Client: The target is a DUF1292 domain-containing protein from Paenibacillaceae: MSVSITEAAMRRDAEGNYVGRTVFTLEGHAAHYEITFFSKKGKEWDYSLSFAGESGNEEQILELDAKLEEDDELFDRLLDAALDAEESDS

The starting nanobody is: QVQLQESGGGLVQAGGSLRLSCTTSGFTSDNFNVSWFRQAPGEEREFVGRIRVFTGRTRYADSVKGRFTISRDNAKNTFYLQMNSLKTEDTAVYYCAALDFETPRLYWGQGTQVTVSS

Predicted starting complex, target first:
């Protein structure tokens, strides 16, 4: 699956938690997606997937969410983009 | 205010089953995930499983796959952890946690003890 990352960021909140964000597009999908990352210690990550801006096809976003749970390479690519943005921002 | 309360812990024999509940209140949207963690004495909290409330999709740690199942009762905002084929190494305090992506903020329950005897 071809992914194109258009924005990425990672910050620490007041309690030291990691809060990340990656905006991306996928080949064959018209919508822009946003994935938000959260971790207390940077070891285990949770996420929420949404449309970035205009709502797109709901069936496609649900399929993408399922793929993110199964495809560690895709997940890690999106997360690494956000993590790399923190190193640049610090 | 967001609140989480676990219940259903107790003593069970190895090979047995137990269902934990996590009752949630105070969320204003479905943009949150509920996770179960566990912690044995002297150890760090270990991820057990998660349900994405928006999609209903679940994910589990390898150590519990095929034995534990997370489900939701939408009418009551209650999340369940069904634990089957329990082993002594499953003995721990089990916590539910909710990550509210509106803030974002992580909320924890108080924990419920599960003890699996041989």
């Amino acid at each position: 699956m071809s992914v194109s990352i258009t924005e990425a960021a990672m910050r620490r909140d007041a309690e030291g938690n990691y809060v990340g964000r990656t905006v991306f597009t996928l080949e064959g999908h018209a919508a822009h997606y946003e994935i938000t990352f959260f971790s207390k210690k940077g070891k285990e990550w949770d996420y929420s997937l949404s449309f970035a801006g205009e709502s797109g096809n709901e069936e496609q976003i649900l399929e993408l969410d399922a793929k993110l749970e199964e495809d560690d390479e895709l997940f890690d690519r999106l997360l690494d983009a956000a993590l790399d943005a923190e190193e640049s921002d610090s | 205010q967001v609140q989480l309360q676990e219940s259903g812990g107790g003593l069970v024999q190895a090979g047995g089953s137990l269902r934990l509940s996590c009752t949630t209140s105070g969320f204003t949207s479905d943009n949150f995930n509920v996770s179960w963690f566990r912690q044995a004495p002297g150890e760090e909290r270990e991820f057990v499983g998660r349900i994405r409330v928006f999609t209903g999709r679940t994910r589990y740690a390898d150590s519990v796959k095929g034995r534990f199942t997370i489900s939701r009762d939408n009418a009551k905002n209650t999340f369940y952890l069904q634990m089957n084929s329990l082993k002594t190494e499953d003995t721990a305090v089990y916590y539910c946690a909710a990550l509210d992506f509106e803030t974002p903020r992580l909320y924890w329950g108080q924990g419920t003890q599960v003890t699996v005897s041989s």

Consultant: All structures and binding effects here are computed predictions, not experimental measurements.

Client: Numbering sequentially along each chain, take the binder's N33→F in CDR1. N33 rests against target D46 and hydrogen-bonds to it and to the backbone of Y47. Would this variant bind more weakly or more strongly than the template, meaning the best design so far?

Consultant: More weakly, by prediction. The variant has no reliable placement on the target. A phenyl ring cannot make either hydrogen bond, which may be why.

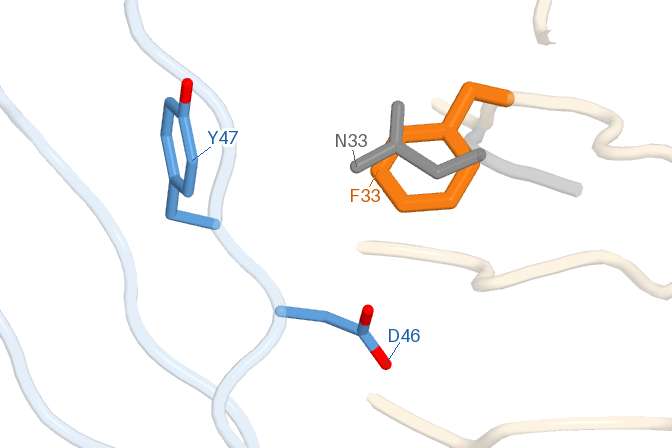
N33→F beside target D46 and Y47, with the old side chain gray, the new one orange and target residues blue. Here and below, any dashes link polar atoms that lie close in one sampled model; the text counts only contacts that most of the models share.

Client: In CDR2, R52 forms salt bridges with target D46 and E69, lies against Y47 and hydrogen-bonds to its backbone. Tag R52→F as better, worse or a tie.

Consultant: Worse, as modelled, and its binding position is uncertain. Phenylalanine offers bulk but no charge, probably a poor trade beside these acidic residues.

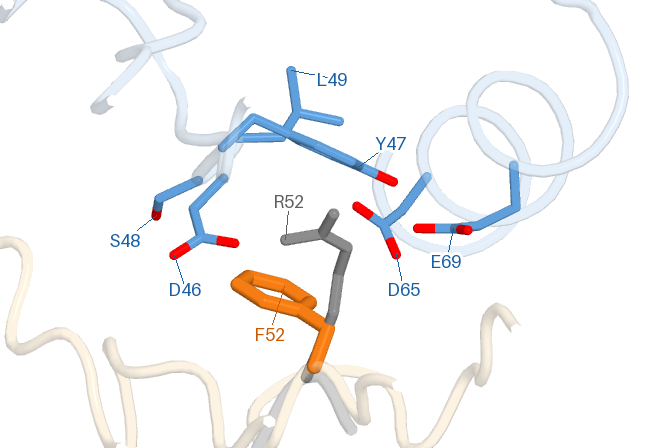
R52→F with target D46, Y47, S48, L49, D65 and E69.

Client: N31 in CDR1 hydrogen-bonds to target S48. Is N31→D better, worse or the same for binding?

Consultant: Predicted to be worse, with no dependable contacts to inspect. Aspartate keeps the shape but loses the amide's hydrogen-bond donor, and its charge may be unwelcome on an acidic surface.

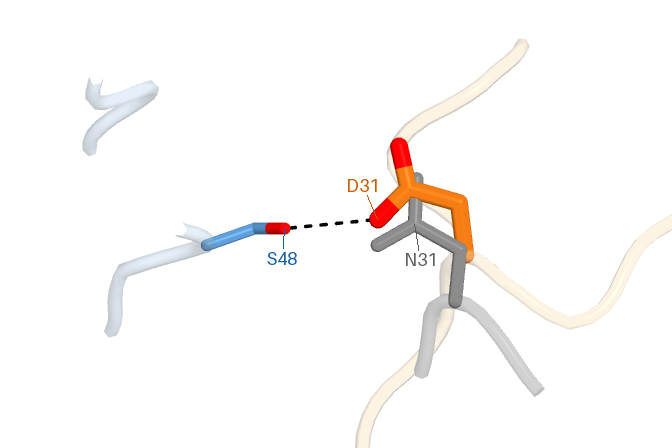
N31→D with target S48.

Client: R52→E replaces the arginine that pairs with target D46 and E69. Would you keep it or drop it?

Consultant: Drop it; predicted binding suffers. No convincing complex emerges, and glutamate would plausibly repel both acids. Together with the phenylalanine variant, this suggests that positive charge matters here.

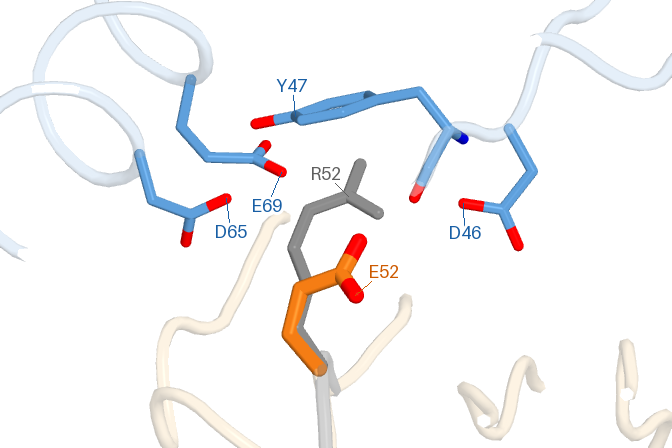
R52→E laid onto the template's pose, with target D46, Y47, D65 and E69.

Client: F101 in CDR3 lies across target T36, D46, Y47 and S48. Is F101→I a stronger or weaker binder than the template?

Consultant: Weaker, the predictions say, and they leave its placement unresolved. Isoleucine is hydrophobic too, but its branched shape may not cover these strands as a flat ring does.

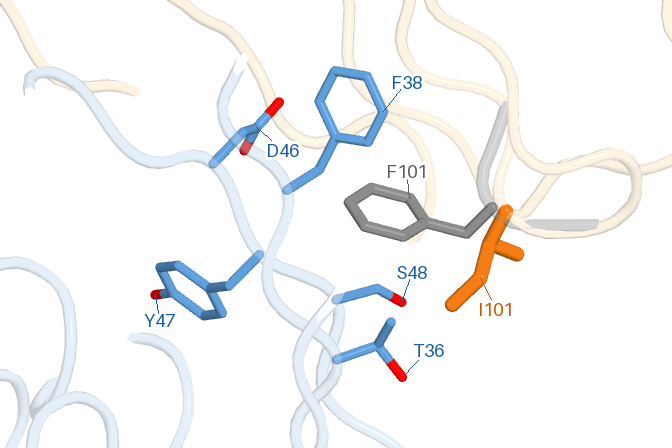
F101→I laid onto the template's pose, with target T36, F38, D46, Y47 and S48.

Client: Would F101→H, replacing the same ring over those strands, bind more weakly or more strongly?

Consultant: More weakly is the expectation, again without a trustworthy arrangement. Histidine is flat but smaller and more polar, so the site seems to need both breadth and hydrophobicity.

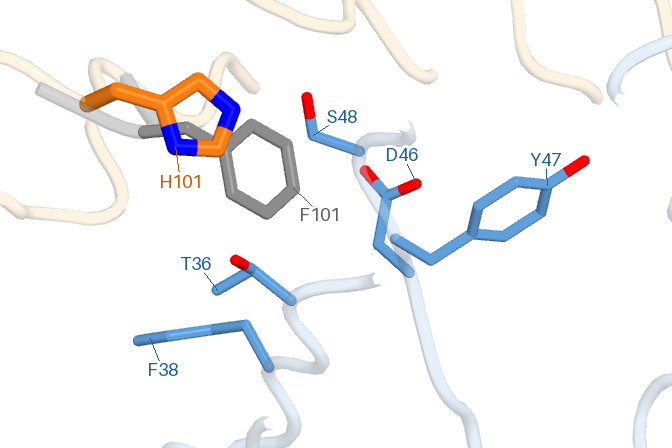
F101→H laid onto the template's pose, with target T36, F38, D46, Y47 and S48.

Client: P104 in CDR3 sits against target V19 and F38. How would you tag P104→L: better, worse or a tie?

Consultant: A predicted tie, so the starting design remains the template. Leucine only grazes target R11, V19, T36 and F38, apparently turning none of its extra size into close packing.

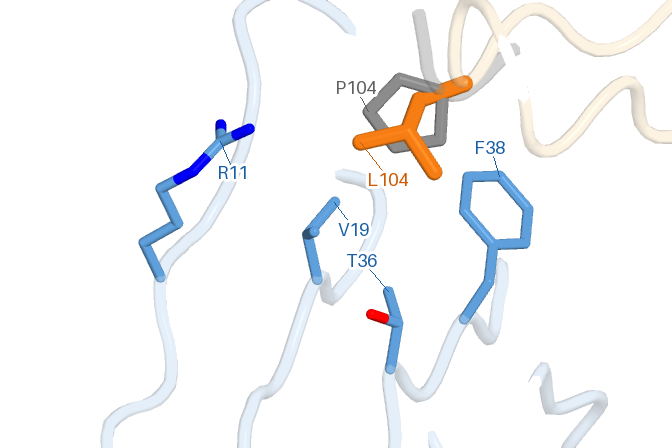
P104→L with target R11, V19, T36 and F38.

Client: T55 in CDR2 touches L62 and D65 on a target helix. Is T55→F better, worse or the same?

Consultant: Far better in predicted binding, and it becomes the template. F55 keeps both neighbors and also reaches target L49 and I61, probably burying a hydrophobic patch between strand and helix. The gain comes even though binder R52 loses its salt bridge to D46 and its bond to the Y47 backbone.

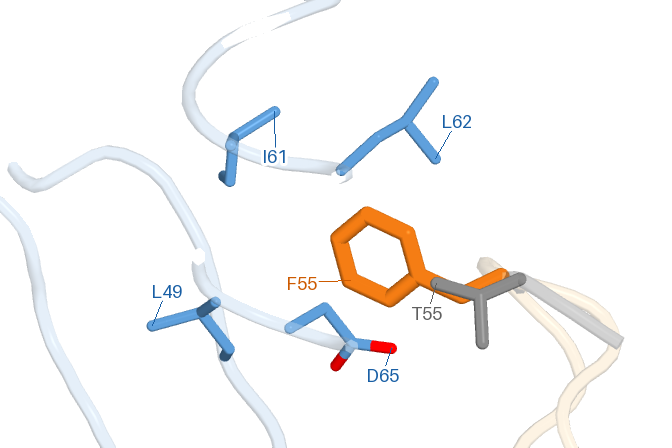
T55→F with target L49, I61, L62 and D65.

Client: N31→S replaces the asparagine bonded to target S48. Keep it or drop it?

Consultant: Drop it; modelled binding declines. Serine makes only faint contact with S48 and may be too short for the bond. Since aspartate also loses, both reach and a neutral amide seem useful.

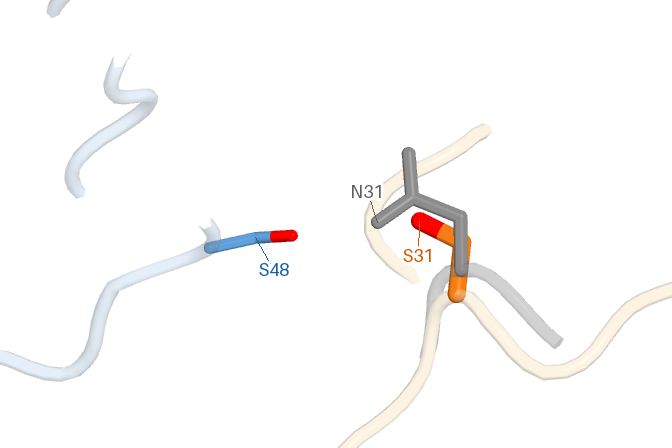
N31→S with target S48.

Client: In the current template, P104 rests on target V19. Is P104→I a stronger or weaker binder?

Consultant: Stronger, as computed, so it is carried forward. I104 fits against both V19 and F38, while binder R57 gains contact with target E69. Leucine only tied, so branching near the backbone may suit this spot, although the two variants come from different templates.

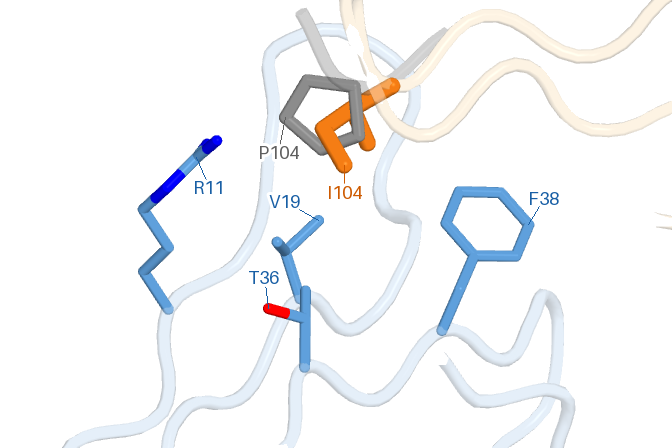
P104→I with target R11, V19, T36 and F38.

Client: R59 in CDR2 starts out paired with target E69 but now only brushes it. Would R59→S bind more weakly or more strongly?

Consultant: Probably neither; the predictions are roughly equal, and the template keeps R59. Serine also just skims E69, suggesting that this position now contributes little.

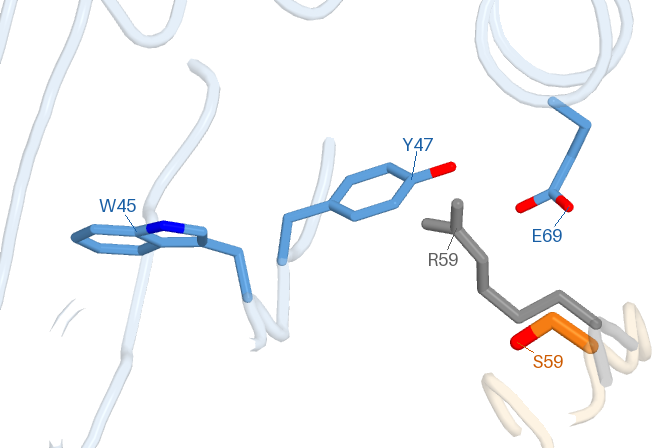
R59→S with target W45, Y47 and E69.

Client: R50 in CDR2 now forms salt bridges with target E44 and D46, leans on D46 and hydrogen-bonds to the W45 backbone. Better, worse or a tie for R50→N?

Consultant: Worse, by prediction. Asparagine manages only a hydrogen bond to D46, and binder N33 loses its hold on D46 and the Y47 backbone. Arginine seems both to match the acidic loop and to steady neighboring contacts.

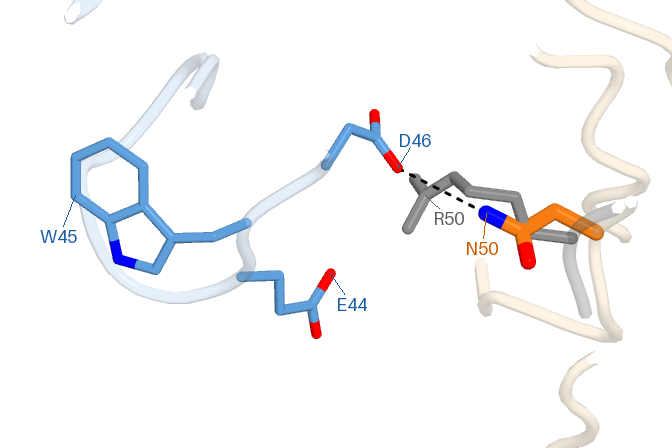
R50→N with target E44, W45 and D46.

Client: F55 nestles against target L49, I61, L62 and D65. Is F55→T better, worse or the same as the template?

Consultant: Far worse in modelled binding. Threonine hydrogen-bonds to D65 but gives up the packing, and binder R52 loses a salt bridge to D65. This reversal supports the idea that covering the hydrophobic patch outweighs a polar bond at its edge.

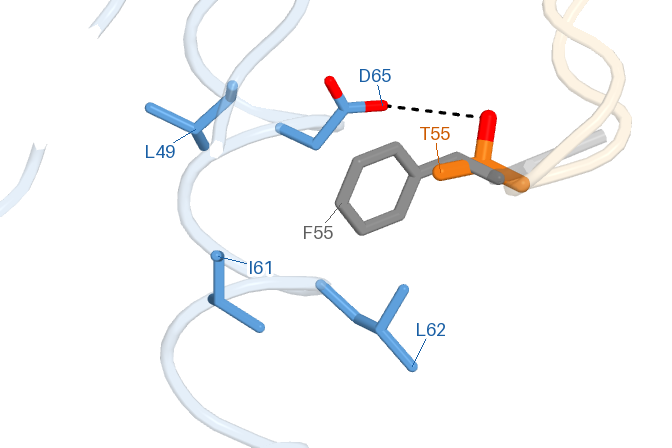
F55→T with target L49, I61, L62 and D65.

Client: R50→H changes the arginine that holds target E44, W45 and D46. Would you keep it or drop it?

Consultant: Drop it; binding is expected to suffer. Histidine hardly reaches D46, while binder N33 and R57 lose their packing against target D46 and D65, respectively. Like asparagine, it probably lacks the length and steady positive charge to engage both acids.

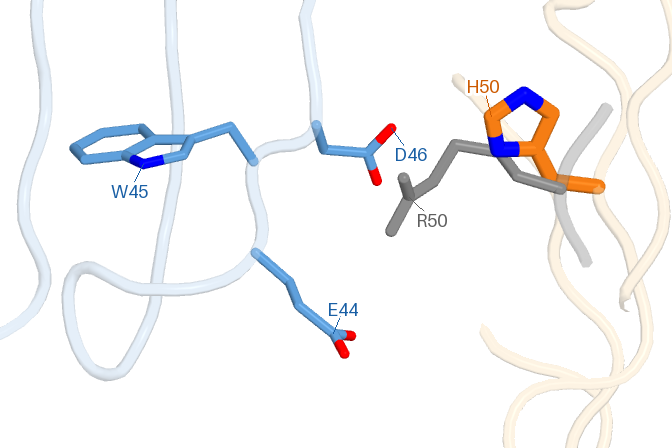
R50→H with target E44, W45 and D46.

Client: R57 in CDR2 runs along target D65, A66 and E69, with a salt bridge to D65 and a hydrogen bond to the L62 backbone. Is R57→G stronger or weaker?

Consultant: Predicted to be weaker. Only a glancing contact with E69 remains. Removing the side chain likely costs both charge pairing and coverage of the helix.

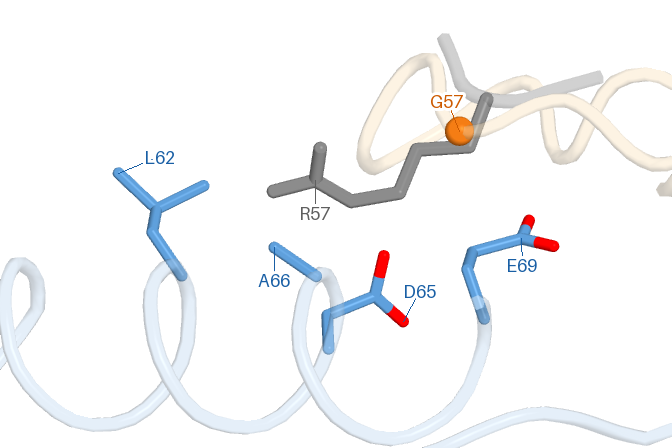
R57→G with target L62, D65, A66 and E69.

Client: L106 in CDR3 contacts target F38 and K40. Would L106→E bind more weakly or more strongly than the template?

Consultant: More strongly, according to the predictions, and it becomes the template. Glutamate retains both contacts and adds a salt bridge to K40. Its methylene groups presumably preserve the packing while its tip meets the lysine's charge.

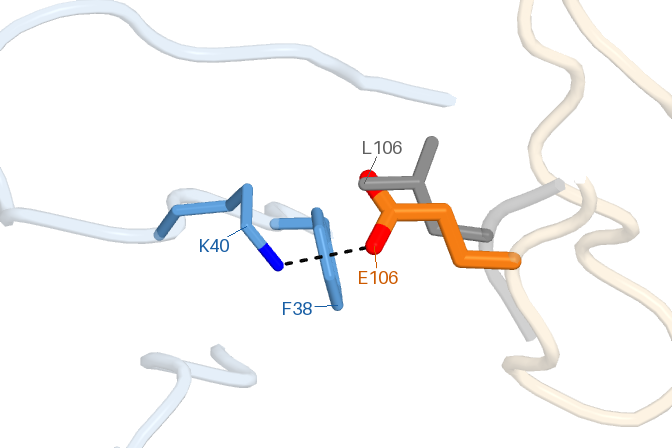
L106→E with target F38 and K40.

Client: Which design is best overall?

Consultant: T55→F + P104→I + L106→E, which has a confidently modelled interface and is predicted to bind far better than the start. Its sequence is: QVQLQESGGGLVQAGGSLRLSCTTSGFTSDNFNVSWFRQAPGEEREFVGRIRVFFGRTRYADSVKGRFTISRDNAKNTFYLQMNSLKTEDTAVYYCAALDFETIREYWGQGTQVTVSS

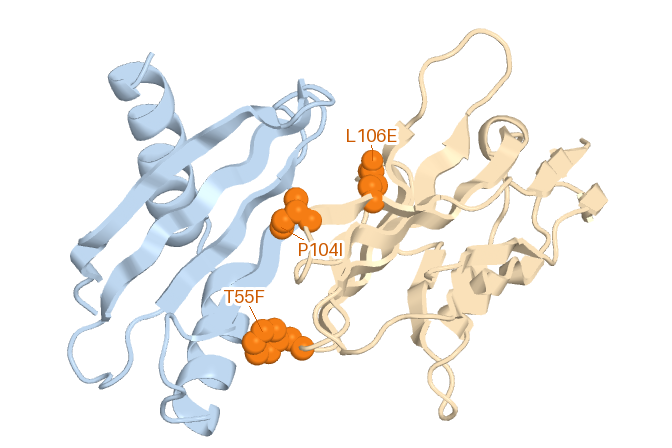
The final complex, with the target pale blue, the binder pale orange and side chains that differ from the start as orange spheres.

Client: What does this target want from a binder?

Consultant: The predictions favor long, positive side chains at binder positions 50, 52 and 57, facing target E44, D46, D65 and E69. They also favor asparagines at 31 and 33 for hydrogen bonds to the strand running from D46 to S48. Negative charge suits position 106, beside target K40.

For packing, they favor phenylalanine at 55, the largest gain, against target L49, I61 and L62. Phenylalanine at 101 covers the strands, and isoleucine at 104 meets V19 and F38. Position 59 appears tolerant, at least of serine.

They argue against acids at 31 or 52, serine at 31, a bulky ring at 33, replacing the three central arginines with shorter or neutral residues, and shrinking either phenylalanine.